Designing a nanobody against a phage P1-related protein

How does a binder grip a surface that is both highly charged and partly greasy? The site on this bacterial phage P1-related protein mixes arginines and glutamates with aromatic and aliphatic side chains. Charged groups need partners to replace the water they lose on binding, while nonpolar groups need a close fit.

The target sequence is: MATNMADNNWLPPIMPCADLNDWQRYEDILYKVYLDDLFHNPPKYLGMVVKTKYHPPYKNKAYSFWHLTHEGKIEDQRTPDLRRCERLCWVKPIINHHQDLMCWVRPDKNNRHYIWHKNEKYLIVLQPIKDFYLLVTAYQISEVWRAERYTQEAERYA

The starting binder, a nanobody (VHH), is: DVQLVESGGGLVQAGGSLRLSCAASGFTFSDYEMYWGRQAPGKGREWVSGISGDGDITAYASSVKGRFTISRDNAKNTLYLQMNNLKPEDTALYYCVKGPPADPGAPYDSSGSDYWGQGTQVTVSS

Predicted complex (target, then binder):
Amino acid sequence: MATNMADNNWLPPIMPCADLNDWQRYEDILYKVYLDDLFHNPPKYLGMVVKTKYHPPYKNKAYSFWHLTHEGKIEDQRTPDLRRCERLCWVKPIINHHQDLMCWVRPDKNNRHYIWHKNEKYLIVLQPIKDFYLLVTAYQISEVWRAERYTQEAERYA
Amino acid sequence: DVQLVESGGGLVQAGGSLRLSCAASGFTFSDYEMYWGRQAPGKGREWVSGISGDGDITAYASSVKGRFTISRDNAKNTLYLQMNNLKPEDTALYYCVKGPPADPGAPYDSSGSDYWGQGTQVTVSS
């Protein structure tokens, strides 16, 4: 069980958009965070590298970047999710500090691993692949019942 | 078009039981998490219980834990709430609610709210 429970001083400040009129600059700053944290210098989980999905790219940026920062499934119809964008810099630190957080494997056929930052209601889902983990998704849960459900699920299977 | 049709409400004495049902249509039922909400007179809506897409993972509000049981039958596109040991404070309009996609990795659109049915009235007399 994780024991560095109360501090969370390793979690960086969120990165809000300074000027909504210059969205492209913000998007490019976010993409540099994605490349630095999740592509070139990926975190580890349970001793294995956590990888993201690059293909198919859209506008010369990785598939996972769009999934981690935007809503929707059709690329030219995606809209930015500001809460996801602001917290992109949280993904790597949360994965790296998983030993201090609630973690479990969902008992279903996918065997996905869940990392739950209860205080910030931040969820990371990893899919085990042969010799690495694939980052399936990462975002803050806004729905009260869903956050409580993840907490109850974590307590049951942790 | 999404439709959620609740049934099974009614008047019951304290200590009694009711079973609520919700017939779902217009979407792939097993692809979504589902939950029950309720609204008591003069109060806001609150969540009651939720269930995963495959039915294996459930959660309950503290006020109903141990007395209510949520379940689903994905073959019949039906959500259930078994309510036992009912109390007067359980009196409310109970709503079936279509929640977020069951697969957390699936694309989603957070711009809309969850879809709520029209509700079924539960009245618990003392």
């Amino acid at each position: 069980m994780a024991t560095n429970m109360a501090d969370n001083n390793w979690l960086p400040p969120i990165m809000p958009c300074a000027d909504l009129n210059d969205w492209q600059r913000y998007e490019d700053i976010l993409y540099k965070v994605y490349l630095d944290d999740l592509f070139h210098n990926p975190p580890k989980y349970l001793g294995m590298v956590v990888k993201t999905k690059y293909h198919p790219p859209y506008k010369n940026k990785a598939y996972s970047f769009w999934h981690l920062t935007h809503e929707g499934k059709i690329e030219d119809q995606r809209t930015p999710d500001l809460r996801r964008c602001e917290r992109l810099c949280w993904v790597k630190p949360i994965i790296n500090h998983h030993q201090d957080l609630m973690c479990w494997v969902r008992p279903d056929k996918n065997n996905r691993h869940y990392i739950w930052h209860k205080n910030e209601k931040y969820l990371i889902v990893l899919q085990p692949i042969k010799d690495f983990y694939l980052l399936v998704t990462a975002y803050q849960i806004s729905e009260v019942w869903r956050a409580e459900r993840y907490t109850q699920e974590a307590e049951r299977y942790a | 078009d999404v439709q959620l049709v609740e049934s099974g409400g009614g008047l019951v004495q304290a200590g009694g039981s009711l079973r609520l049902s919700c017939a779902a249509s217009g979407f792939t039922f097993s692809d979504y998490e589902m939950y029950w909400g309720r609204q008591a007179p003069g109060k806001g809506r609150e969540w009651v219980s939720g269930i995963s897409g495959d039915g294996d993972i459930t959660a309950y509000a503290s006020s109903v834990k141990g007395r209510f049981t949520i379940s689903r039958d994905n073959a019949k596109n039906t959500l259930y709430l078994q309510m036992n040991n009912l109390k007067p404070e359980d009196t409310a309009l109970y709503y079936c609610v279509k929640g977020p996609p069951a697969d957390p990795g699936a694309p989603y659109d957070s711009s809309g709210s969850d879809y709520w049915g029209q509700g079924t009235q539960v009245t618990v007399s003392s």

All structures and outcomes here are computed by a model, and none is measured. Residues are numbered sequentially along each chain, not by an antibody scheme.

At the start, the binder's Y35 and W47 rest on target W145, and its CDR3 loop reaches across target R112, Y114 and E71. Each design adds mutations to the running best, initially this starting nanobody.

What happens with A to S at position 102 and S to V at position 110, both in CDR3? Binder A102 grazes target R106, while S110 hydrogen bonds to target E71 through both side chain and backbone.

Prediction: The design scores far below the start, and the model cannot place it with confidence. Losing the serine hydroxyl may matter in this version of the loop, but the two mutations are not separated. Neither is kept.

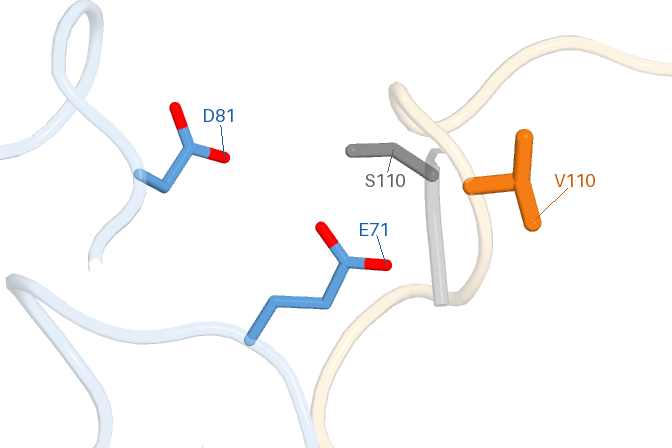
S to V at position 110 near target E71 and D81, with the old side chain gray, the new one orange and target residues blue. In every panel, a dashed line is a polar contact in that particular model; the text counts only contacts that most of the models share.

How does CDR3 respond to Y to G at position 108 and D to G at position 109? Binder Y108 lies against target R84 and shares a backbone hydrogen bond with target G72. Binder D109 sits near the similarly charged target E71.

Prediction: Computed binding goes up, and this becomes the running best. The backbones of G108 and G109 hydrogen bond to target E71 and R146, respectively. Binder P104 gains a backbone hydrogen bond to target Y139, and binder S110 bonds to target D81 and R84. Less repulsion and more flexibility probably let the loop resettle.

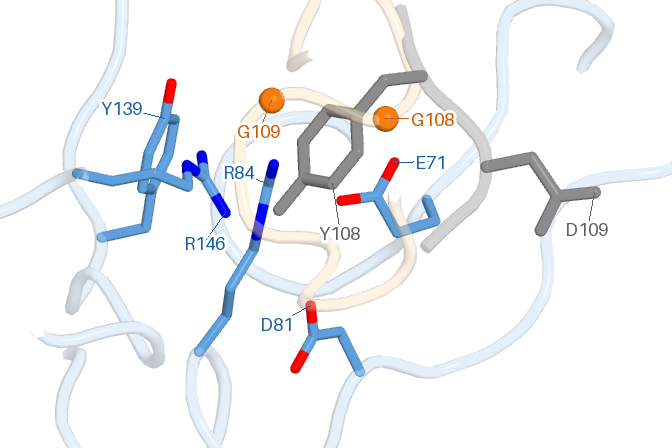
Y to G at position 108 and D to G at position 109, with target E71, D81, R84, Y139 and R146.

What follows from I to R at position 57 and P to D at position 100? In CDR2, I57 nestles against target R106, E153 and Y157. In CDR3, P100 leans on target R146.

Prediction: By the model, the design is far less likely to bind than the running best, and it is dropped. No reliable pose emerges. Although each new charge has a potential partner nearby, these positions may depend more on nonpolar fit.

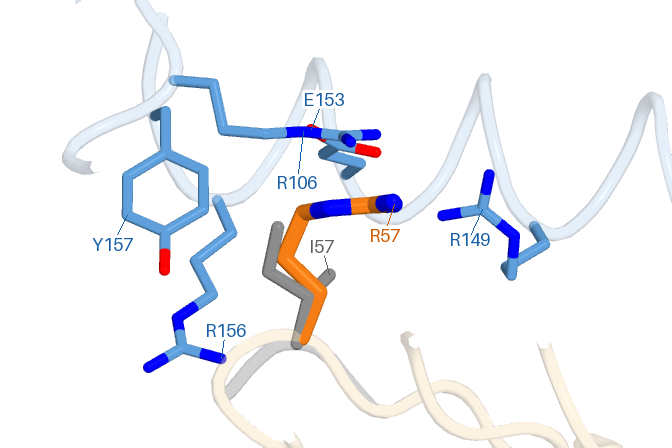
I to R at position 57, laid onto the earlier design's pose, with target R106, R149, E153, R156 and Y157.

What is the effect of D to Y at position 56 and S to G at position 113? The backbone of D56, in CDR2, hydrogen bonds to target R156. S113, in CDR3, has no lasting contact with the target.

Prediction: Computed binding is about unchanged, so the running best stays. Binder Y56 only brushes target R156 and Y157, and G113 remains unengaged. Both positions appear peripheral.

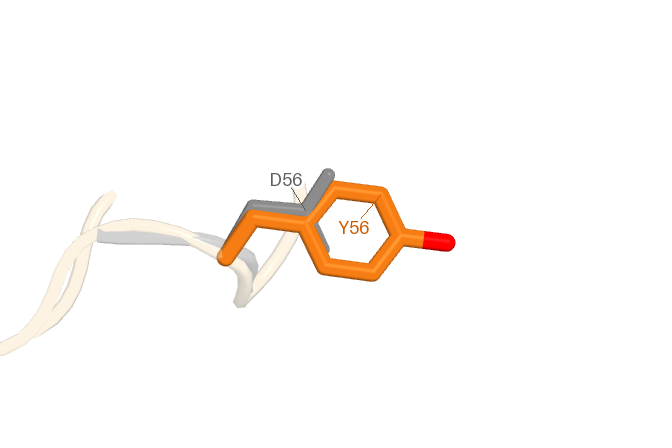
D to Y at position 56, with no target residue close enough to be drawn.

How does the binder fare with P to W at position 100 and D to T at position 103? Of these CDR3 residues, P100 contacts target R146 and D103 forms a salt bridge with target R112.

Prediction: The pair is predicted to weaken binding greatly and is discarded. The model finds no convincing arrangement for the complex. Tryptophan may be too bulky, and neutral threonine cannot keep the salt bridge; either could be responsible.

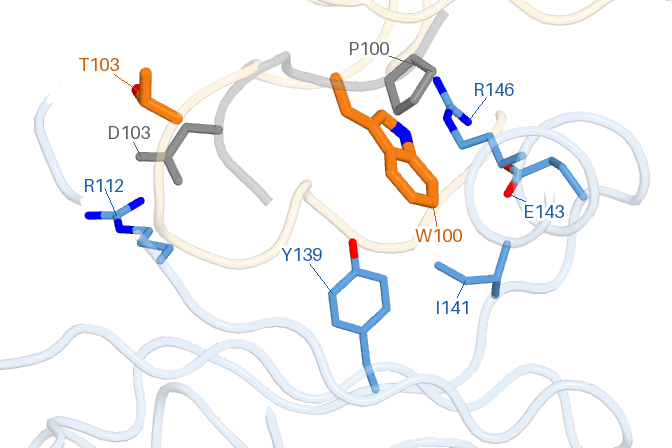
P to W at position 100 and D to T at position 103, with target R112, Y139, I141, E143 and R146.

What about I to V at position 57 and S to T at position 111? Binder I57 touches target R106, E153 and Y157, while S111 in CDR3 just reaches target E71.

Prediction: The design scores about level with the running best and is not adopted. Binder V57 retains target E153 and Y157 but no longer meets R106, and binder T111 settles against target E71. These small changes may offset each other, or each may matter little.

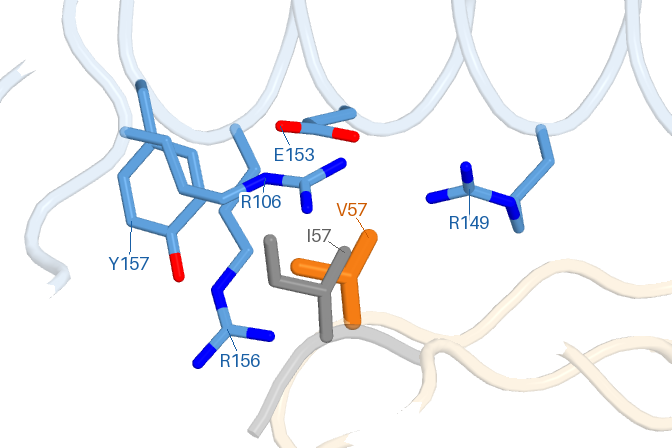
I to V at position 57, with target R106, R149, E153, R156 and Y157.

What comes of G to A at position 105 and D to H at position 114, both in CDR3? G105 makes only glancing contact with target H67, V136 and T137. Binder D114 holds its negative charge near target E143.

Prediction: Predicted affinity is higher, and both mutations join the running best. Binder A105 fits against target T137 and binder H114 against target E143, although binder P104 loses contact with target Y114. The added methyl group may fill a small gap, while histidine plausibly relieves repulsion.

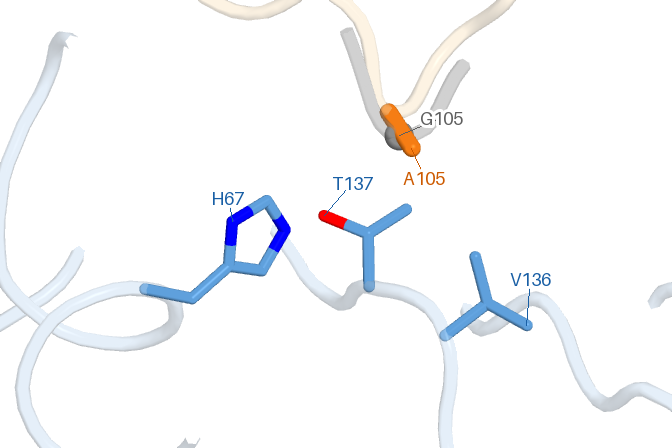
G to A at position 105, with target H67, V136 and T137.

Where do D to G at position 54 and S to V at position 110 lead? D54, in CDR2, has no consistent target partner. Binder S110 now hydrogen bonds to target E71, D81 and R84 and touches target Y139.

Prediction: Predicted affinity is much the same, and the running best stands. G54 stays unengaged, while V110 lies against target E71, R84 and Y139. Binder A102 gains a backbone hydrogen bond to target R106, which binder I57 no longer touches, and binder P104 shifts from target V125 to Y114 and L123. New packing seems to compensate for the lost serine bonds.

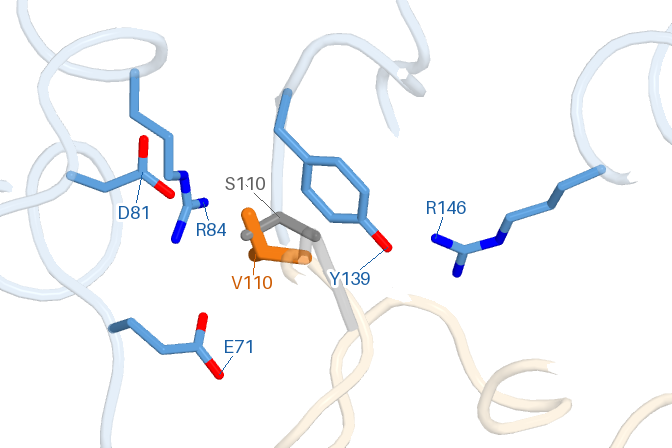
S to V at position 110, with target E71, D81, R84, Y139 and R146.

How do P to E at position 104 and S to G at position 110 affect the interface? Binder P104 sits on target V125, and its backbone hydrogen bonds to target Y139. Binder S110 has its polar links to target E71, D81 and R84.

Prediction: Computed binding goes down, and the design is set aside. This is despite E104 forming a salt bridge with target R106 and hydrogen bonds with target Y114 and Y150. G110 hardly meets the target, and binder A105 leaves target T137. Burying a charge may cost more than the new bonds repay, and losing the serine may add to that cost.

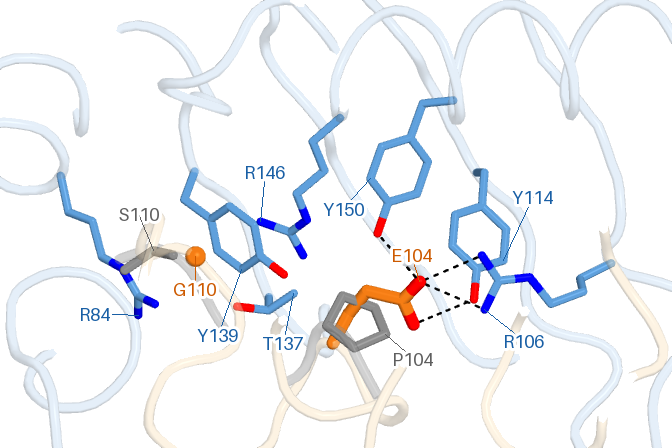
P to E at position 104 and S to G at position 110, with target R84, R106, Y114, T137, Y139, R146 and Y150.

What results from E to D at position 33 and P to D at position 104? E33, in CDR1, lies along target R149 and forms a salt bridge with it. Binder P104 contacts target V125 and Y139.

Prediction: This design scores far below the running best and is not kept. D33 preserves the salt bridge but not the packing. D104 pairs with target R106 and R146 and hydrogen bonds to target Y114 and Y150, while binder A105 again loses target T137. The contacts alone do not explain so large a fall, though stripping water from an acid at position 104 may contribute.

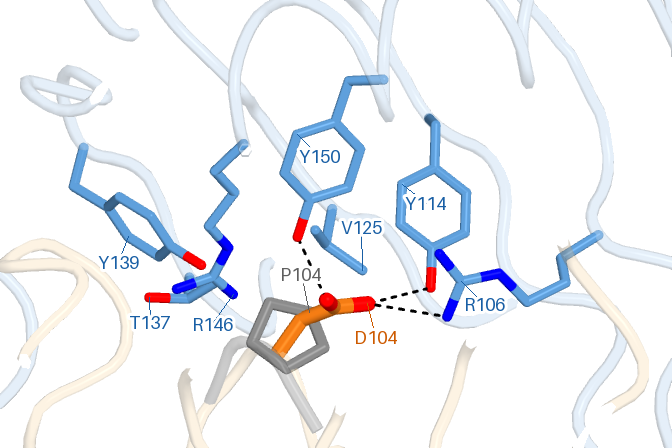
P to D at position 104, with target R106, Y114, V125, T137, Y139, R146 and Y150.

What does the model make of E to Q at position 33 and G to Y at position 112? Binder E33 pairs with target R149, and the backbone of G112, in CDR3, hydrogen bonds to target E143.

Prediction: Predicted affinity is far lower, the binder's placement is uncertain, and the running best is retained. Glutamine lacks the charge for a salt bridge, and tyrosine may not suit a backbone shape that glycine allows. Their effects cannot be told apart.

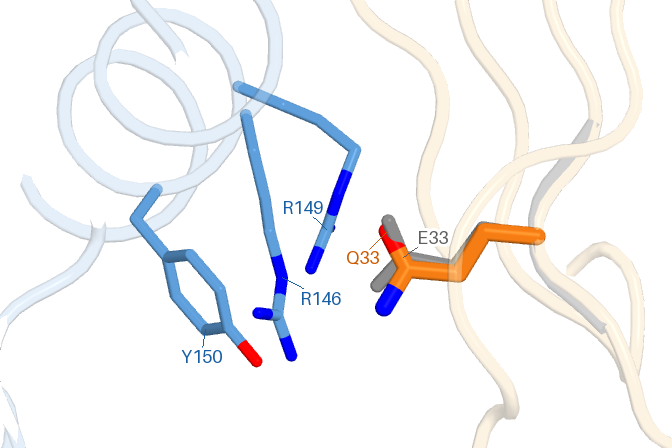
E to Q at position 33, laid onto the earlier design's pose, with target R146, R149 and Y150.

What do A to S at position 102 and S to V at position 110 do in the current running best? Binder A102 lightly touches target R106, while S110 bonds to target E71, D81 and R84 and rests on target Y139.

Prediction: The pair is predicted to strengthen binding, giving a new running best. The S102 backbone hydrogen bonds to target R106, and V110 presses against target R84 and Y139. Binder P104 gains target Y114 and L123, while binder G108 loses its bond to target E71. The same pair scores very poorly in the starting nanobody, so the intervening CDR3 mutations probably reshape the loop to accept it. Valine may not suffice alone, since pairing it with G54 brings no clear gain.

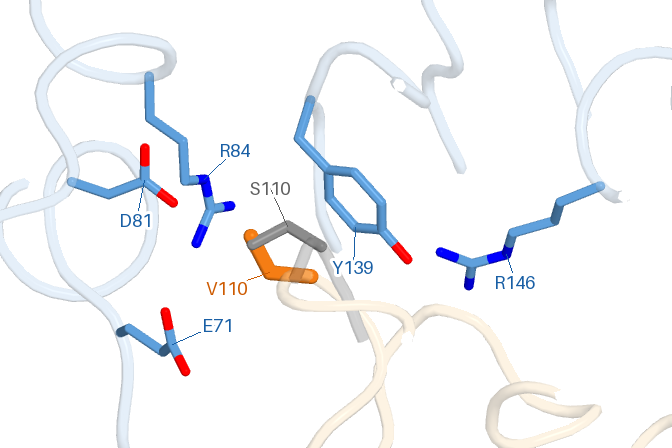
S to V at position 110, shown among target E71, D81, R84, Y139 and R146.

How does a design with Y to F at position 35 and S to H at position 102 compare? Y35, in CDR1, rests on target W145, and binder S102 has its backbone bond to target R106.

Prediction: The model rates it far less likely to bind and gives no dependable pose, so it is dropped. The tyrosine hydroxyl may have a role that its contacts do not reveal, or histidine may crowd the loop.

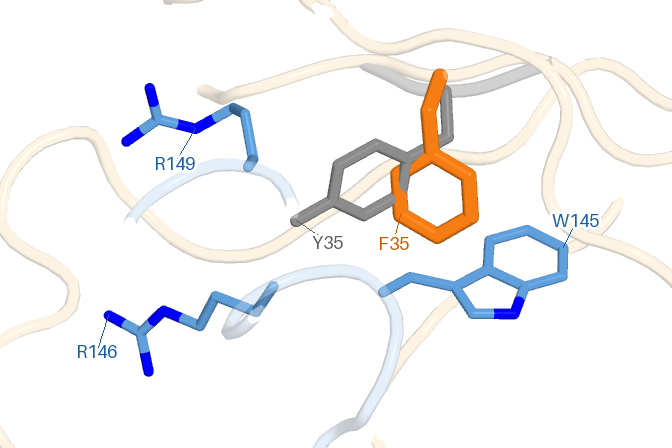
Y to F at position 35, laid onto the earlier design's pose, with target W145, R146 and R149.

What changes with Y to L at position 35 and P to Y at position 100? These binder residues lie against target W145 and R146, respectively.

Prediction: Computed binding goes down sharply, and neither mutation is carried forward. L35 still touches target W145, and Y100 contacts target R146 and hydrogen bonds to target E143. However, binder S102 loses its bond to target R106, and binder E33 and P104 lose packing with target R149 and L123, respectively. The altered shapes may disturb the wider interface.

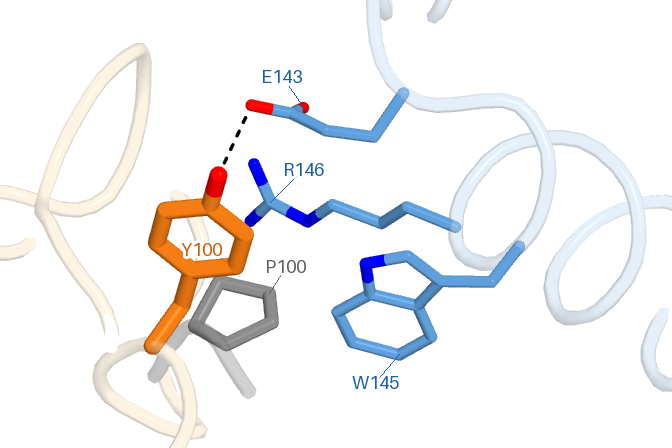
P to Y at position 100, with target E143, W145 and R146.

What happens when Y to F at position 35 accompanies D to Y at position 103? Binder Y35 meets target W145, and binder D103 pairs with target R112.

Prediction: The design scores far below the running best, with no trustworthy pose, and is not kept. Losing the salt bridge is a plausible cause, but F35 also appears in another low-scoring design, so neither mutation can be singled out.

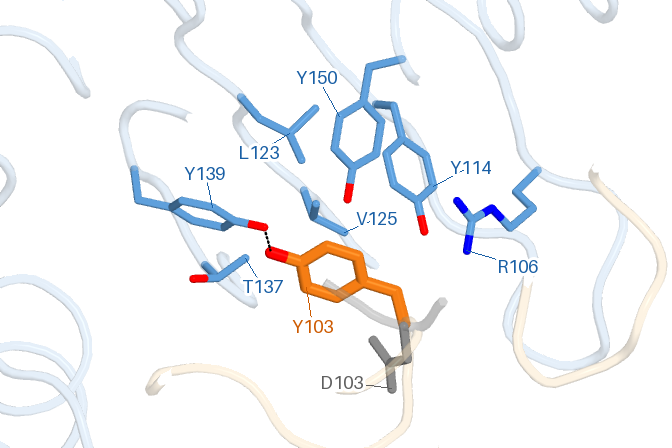
D to Y at position 103, with target R106, Y114, L123, V125, T137, Y139 and Y150.

The best design overall carries S102, A105, G108, G109, V110 and H114, all in CDR3. It scores far above the start, and its interface is predicted with confidence.

Its sequence is: DVQLVESGGGLVQAGGSLRLSCAASGFTFSDYEMYWGRQAPGKGREWVSGISGDGDITAYASSVKGRFTISRDNAKNTLYLQMNNLKPEDTALYYCVKGPPSDPAAPGGVSGSHYWGQGTQVTVSS

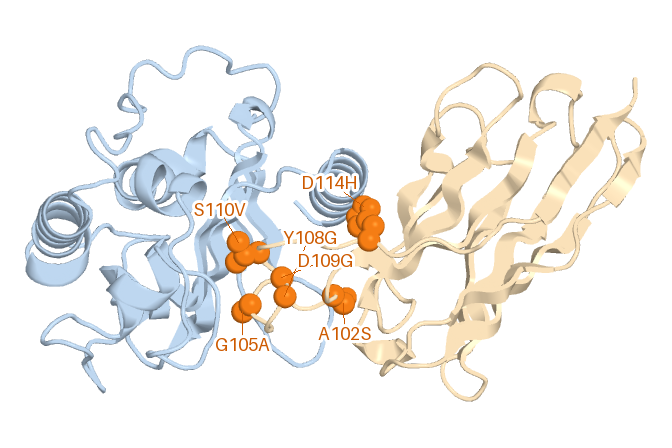
The whole final complex, with the target pale blue, the binder pale orange and side chains that differ from the start as orange spheres.

The predictions favor a binder that surrounds target W145 with aromatic and nonpolar side chains, here Y35, W47, V97 and W116, and places a branched aliphatic residue at position 57 against target E153 and Y157. They favor keeping binder E33 and D103 as acids opposite target R149 and R112, and keeping prolines at positions 100 and 104, the first against target R146 and the second against target Y114 and L123.

Elsewhere in CDR3, they favor small residues at positions 102 and 105, glycines at 108 and 109, histidine at 114 beside target E143, and valine at 110 against target R84 and Y139 once the surrounding loop has changed. They disfavor acids facing target E71 or E143, an acid at binder position 104, bulk or charge at 100, and replacing binder Y35. Because the mutations come in pairs, each of these single-position preferences is an inference.